# A nanobody against an FeS cluster biogenesis protein

The target is an FeS cluster biogenesis domain-containing protein from Eubacteriales, possibly a single domain of it.

Target sequence: MSIELTQAAKDQLDKMLSDDRYMRIALNKTGCCNFTLDFYVDRMRSKDELIDVDGYGFLISELEKPILDSVVKIDYGRKGIFKDFRAVMR

Starting nanobody, numbered sequentially along the chain: QVQLQESGGGLVQPGGSLRLSCTASESNVPLVYMGWYRQISGKERELVARIISAKGKTDYSDSVKGRFTITRDNTKNTVYLQMNSLKRGDTAVYYCNAMLYRSGRFQLIWGQGTQVTVSS

A model of the two together, with the target as the first chain:
């Protein structure tokens, strides 16, 4: 997969990540049959796949793979009253 | 709301073929992927095949690789599952599913299911 990080995303990842910590991308259920794509710092587990996204390590499971094939880039910016990571879909 | 309509199931002898189809009810649906899961009696649903809308990439379970083919008709929001060299172990209810994306949110939808029975 060919996903780019914006400079804002890279700057934030540089602040958040440390040794043995990676950014997890996870489908989070928000209701019956509804999901969001969430980003948070986590450690690698045995069933995780570690992928390289523009020089940074991200953790995913089988659930996120088909969605990430449609992601163009990952940005960091306004999400309501907070800033957070978000995927930009094709 | 978007609904999925499956068709094409039925009874077939081992070694035979069937073709399933699944159509999304609206043509302007922002689909991330469409595909097929199956539920063998007494087991959990398992992936059979899916196709990623943006790139046309396909994923298959190991148990069906080389025998099943998923294709898509983008003009009709329809996917097809060509099932060749069917085995008794392929007997299951086959469910179409689709992942939608709109305004930062994903929605997984399922069809009603269609029975495929492989028996002599």

All structures and binding changes here are computed predictions, and none has been measured.

## CDR2 at the helix, CDR3 at the strand

The first mutant pairs I52T in CDR2 with Q107P in CDR3, and it is predicted to bind better than the start. Like isoleucine, T52 lies against the target's helix residues P66 and D69, but its hydroxyl adds a hydrogen bond to D69. P107 settles against target N34, and binder D59 no longer sits near the like-charged D69. Either mutation could be responsible. Both enter the reference, the best design so far, on which each mutant is built.

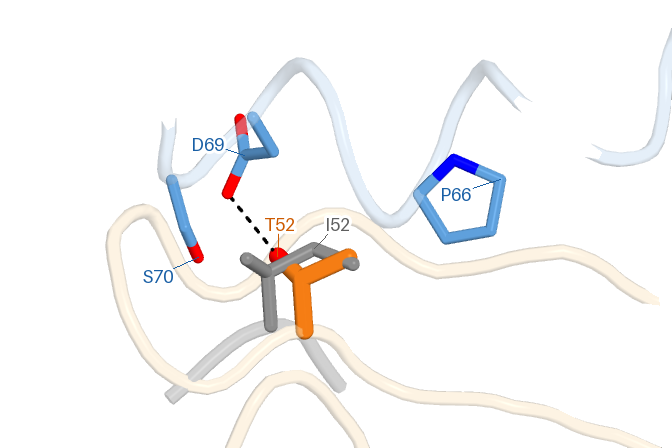
I52T beside target P66, D69 and S70, with the old side chain gray, the new one orange and target residues blue. Throughout, dashed lines are the polar contacts of just the one model drawn; a bond that most other predictions lack is treated as absent in the text.

The binder with T52L and F106Y falls far below the reference in predicted binding, and the model cannot place it reliably. Leucine cannot hydrogen-bond to D69. Tyrosine adds a hydroxyl to the CDR3 ring that nestles among target F35, T36, L37, I67 and M89. The two effects cannot be separated here.

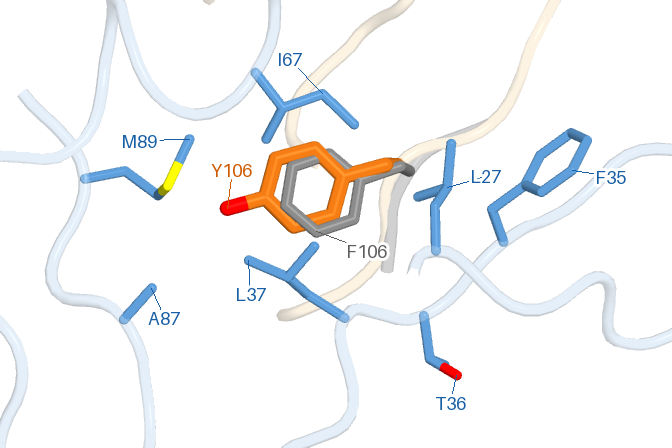
F106Y overlaid on the reference pose, near target F35, L37, I67 and M89.

P107F with L108Y probably makes a worse binder. F107 still touches target N34, and Y108 keeps both the backbone hydrogen bond to C33 and the contact with F35. Binder M99, however, loses touch with F35, so the larger rings may disturb the neighboring packing.

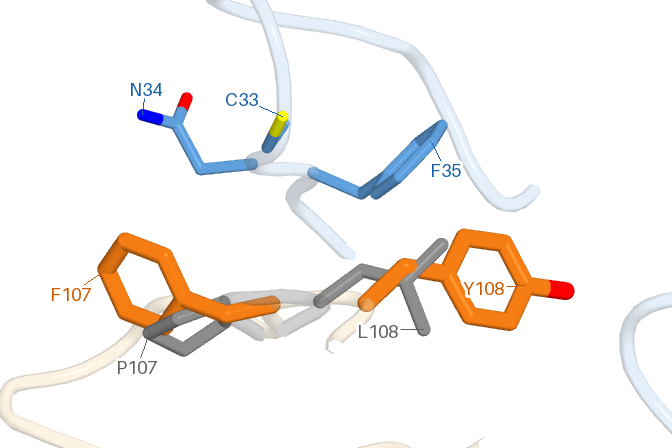
P107F and L108Y beside target C33, N34 and F35.

Built from the reference, the T52Y and F106T mutant is predicted to be much the weaker binder, with no dependable docking. Tyrosine is bulky for the site beside target P66 and D69, while threonine is probably too small to cover the hydrophobic surface under F106.

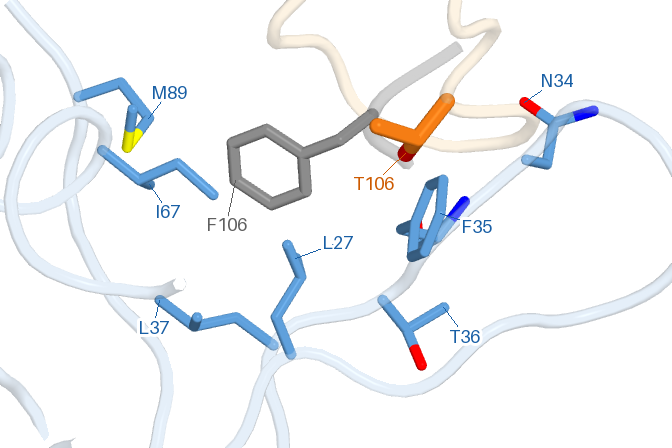
F106T overlaid on the reference pose, near target F35, L37, I67 and M89.

Y33F, in CDR1, looks neutral for predicted binding. Either ring rests against target P66, which suggests that the hydroxyl contributes little. The reference keeps Y33.

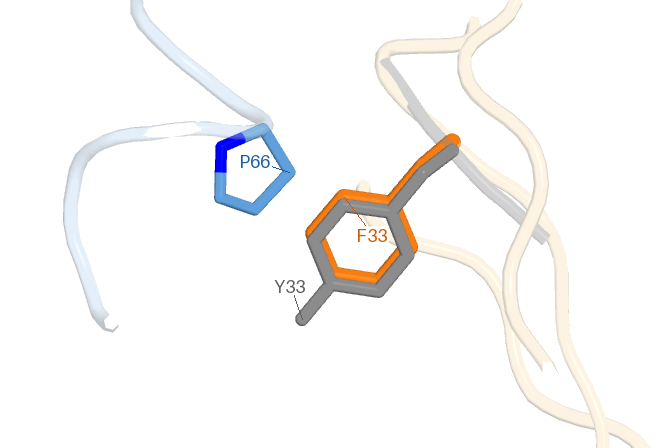
Y33F beside target P66.

The binder with T52A and F106W is expected to bind far less well, and its position on the target is uncertain. Alanine gives up the hydrogen bond to D69, and tryptophan may be too large for the space that phenylalanine fills.

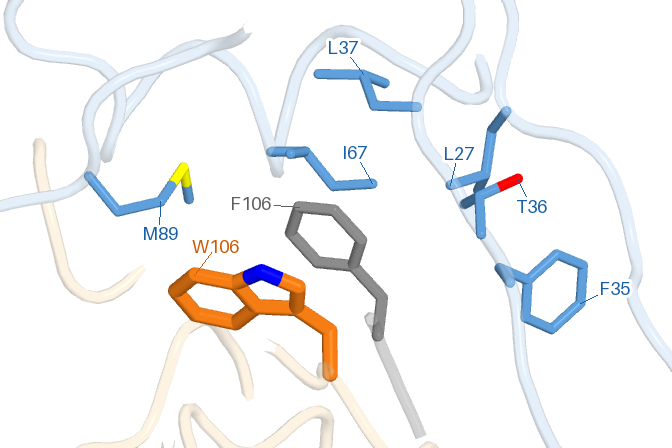
F106W overlaid on the reference pose, near target L27, F35, L37 and I67.

## The flanks of CDR3 and the face of the helix

G104S with L108Q probably gives a much worse binder, for which no trustworthy complex emerges. G104 only grazes target T36, but glycine may permit a loop shape that serine disfavors. Glutamine also brings a polar amide to where L108 meets target F35.

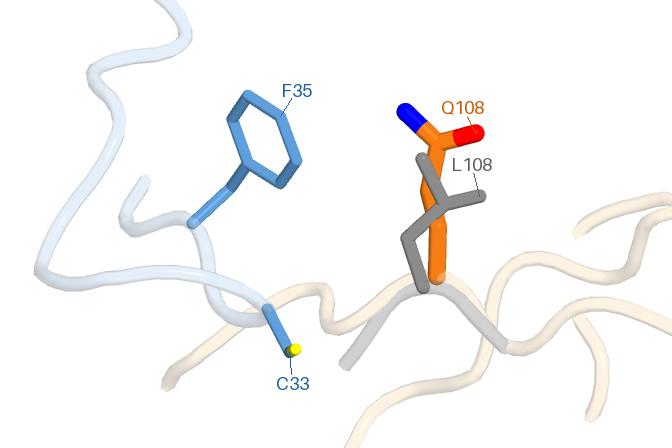
L108Q overlaid on the reference pose, near target C33 and F35.

The Y101L and F106E mutant is modelled as far weaker and has no settled binding mode. It removes the CDR3 rings that touch target M89. Glutamate also brings a charge to a largely hydrophobic patch, which is usually costly, although Y101L may share the blame.

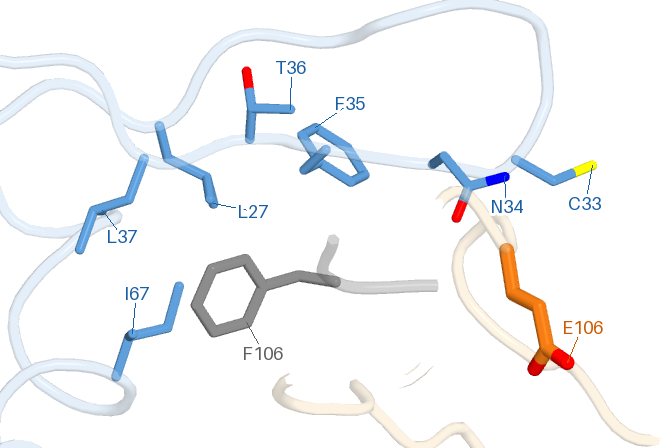
F106E overlaid on the reference pose, near target F35, L37 and I67.

Y33R with A54T seems to hurt predicted binding badly, leaving the docking unresolved. Arginine replaces the ring against target P66 with a flexible, charged chain. In CDR2, threonine may crowd the spot where A54 meets target D69 and S70.

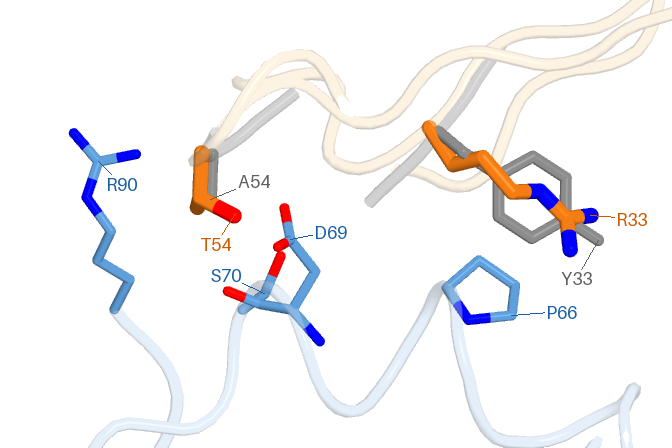
Y33R and A54T overlaid on the reference pose, near target P66, D69, S70 and R90.

The binder with R105Q and L108A is predicted to outbind the reference. R105 only brushes the target, whereas Q105 lies against N34 and hydrogen-bonds to it. A108 retains the backbone bond to C33 and still reaches F35, so a large side chain appears unnecessary there. Contacts from binder M99 to I67 and from P107 to N34 disappear. The new hydrogen bond is a plausible source of the gain, though it is not tested alone. Both mutations join the reference.

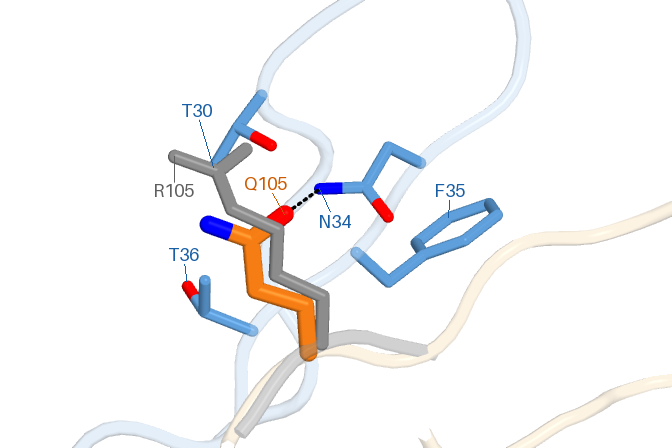
R105Q beside target T30, N34, F35 and T36.

## Around target D69 and I67

K55H, in CDR2, probably makes a better binder. Lysine hydrogen-bonds to target S2 and, through its backbone, to D69, but it carries a positive charge close to R90. Histidine gives up S2, keeps the backbone bond, and adds hydrogen bonds to D69 and R90. A mostly neutral ring that can both donate and accept plausibly suits this spot between opposite charges. Binder M99 also regains I67, and H55 is carried forward.

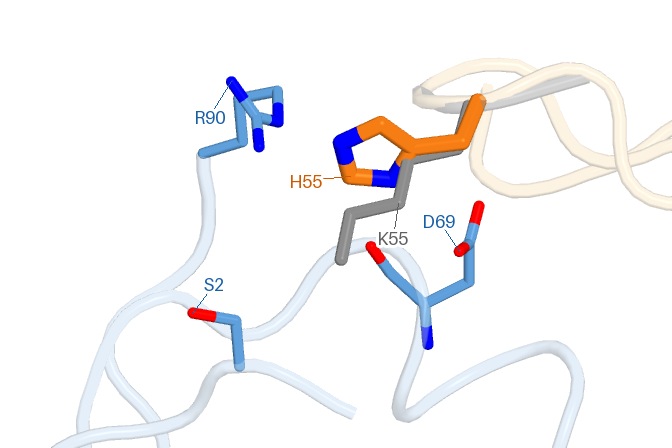
K55H beside target S2, D69 and R90.

The M99L mutant, changed in CDR3, is predicted to be the weaker binder. Methionine spans target F35 and I67, whereas leucine reaches only I67, and binder Y33 loses a contact with I67 too. The longer, unbranched chain seems better suited to reaching F35.

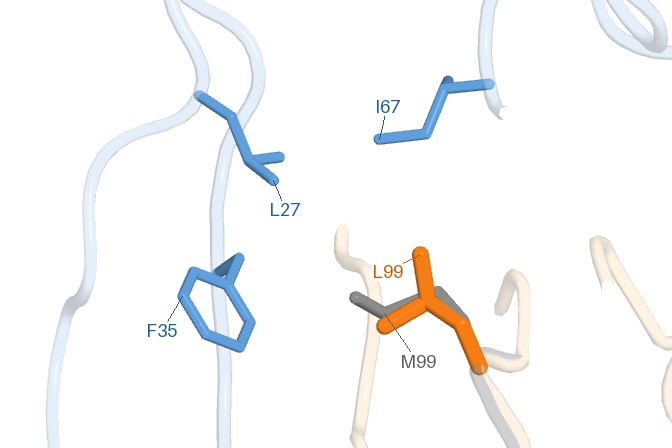
M99L beside target L27, F35 and I67.

G56A appears to damage predicted binding severely, and the model finds no convincing placement. G56 hardly meets target D69, so direct contacts do not explain this. Glycine may allow a CDR2 backbone shape that presents its neighbors H55 and K57 to D69.

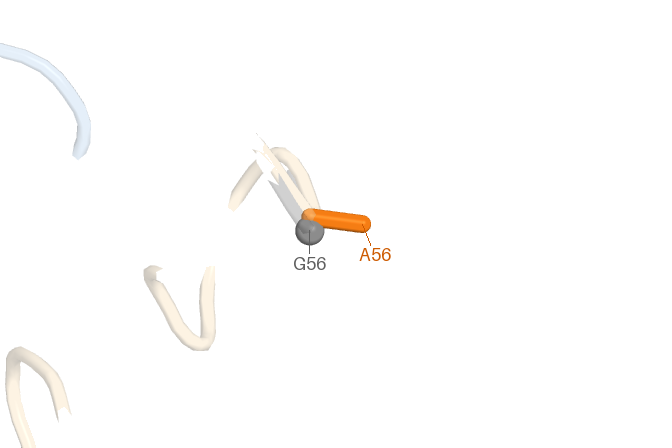
G56A overlaid on the reference pose, with no target residue close enough to draw.

The binder with T52G and A108P is expected to fall far short of the reference, with no reliable complex. Glycine removes the side chain that engages target P66 and D69. Proline lacks a backbone NH and restricts the chain, which could break the backbone bond to target C33.

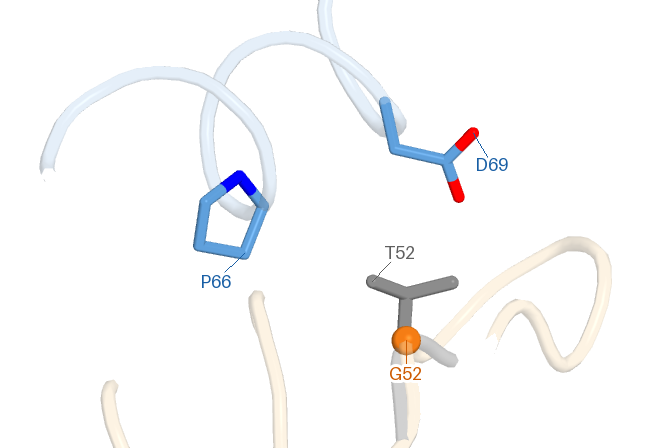
T52G overlaid on the reference pose, near target P66 and D69.

## CDR1 and the hydrophobic patch

V29I with P30N, both in CDR1, probably gives a better binder. Neither original residue touches the target consistently, nor does I29, and N30 only skims R90. Binder M99 again loses I67. These contacts do not account for the gain, which might come from a change in loop shape. Both mutations are kept.

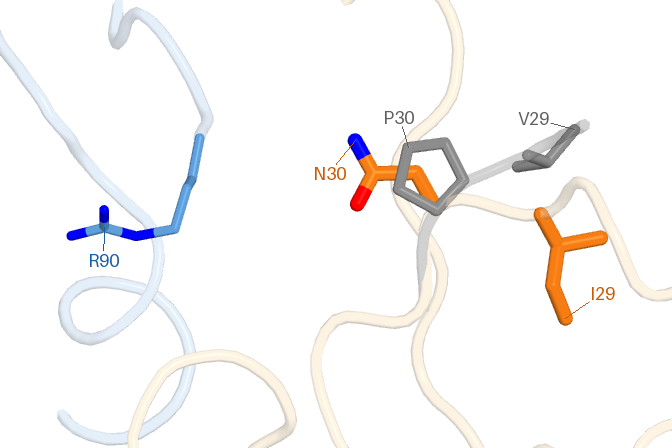
V29I and P30N, shown with target R90.

The F106D mutant is predicted to be far weaker and cannot be docked with any certainty. This time position 106 changes alone. A short, charged aspartate cannot replace the ring's hydrophobic contacts with target F35, L37, I67 and M89, which supports a central role for that ring.

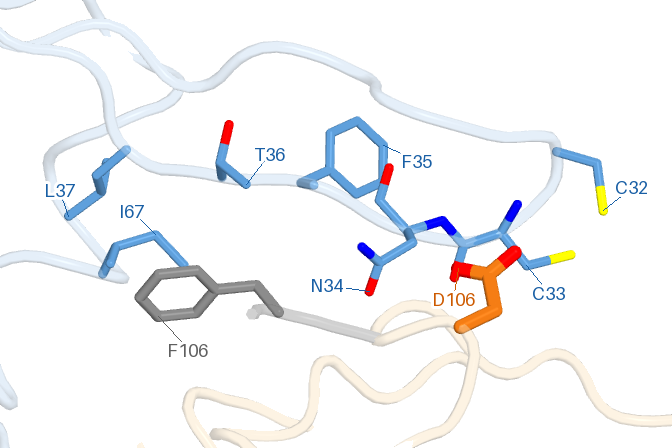
F106D overlaid on the reference pose, near target F35, T36, L37 and I67.

R50Y in CDR2 with F106Y seems to hurt predicted binding. Y50 touches target P66 as arginine does, Y106 keeps phenylalanine's contacts and its backbone bond to F35, and binder M99 regains I67. The contacts therefore leave the loss unexplained. Because Y106 docks here, T52L becomes the likelier cause of the large drop when those two mutations are paired.

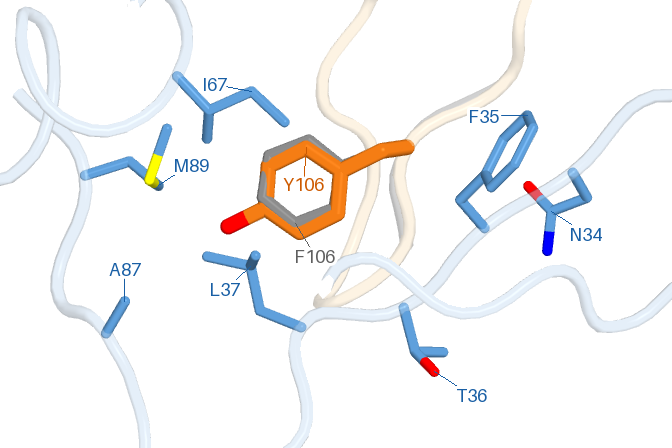
F106Y beside target F35, T36, L37, I67 and M89.

## The whole interface

The best design carries V29I, P30N, I52T, K55H, R105Q, Q107P and L108A. It is predicted to bind far better than the start, and its interface is modelled with confidence.

Final sequence: QVQLQESGGGLVQPGGSLRLSCTASESNINLVYMGWYRQISGKERELVARITSAHGKTDYSDSVKGRFTITRDNTKNTVYLQMNSLKRGDTAVYYCNAMLYRSGQFPAIWGQGTQVTVSS

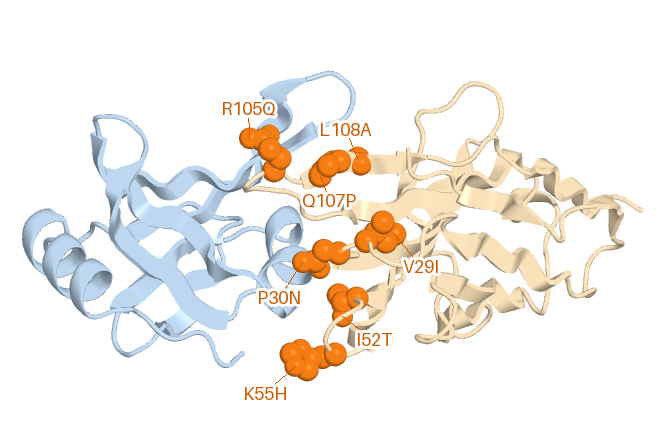
The final complex, with the target pale blue, the binder pale orange and side chains changed from the start as orange spheres.

Along the target's strand, the predictions favor phenylalanine at binder position 106, covering F35, L37, I67 and M89. Backbone hydrogen bonds from binder 106 to F35 and from 108 to C33 secure CDR3. Alanine suffices at 108, glutamine at 105 engages target N34, methionine at 99 reaches F35, and Y101 rests against M89.

At the helix, the predictions favor polar partners around target D69: binder T52 and H55 for hydrogen bonds, and K57 for a salt bridge. Position 52 docks only with threonine or isoleucine among the residues tried, hinting at a preference for β-branching, although each alternative comes with a second mutation. Tyrosine or phenylalanine at binder 33 suits target P66.

The clearest changes to avoid are aspartate at 106, alanine at 56 and leucine at 99, each predicted to weaken binding on its own. Paired mutations also argue, less firmly, against other replacements at 106, bulky rings at 107 and 108, and proline at 108.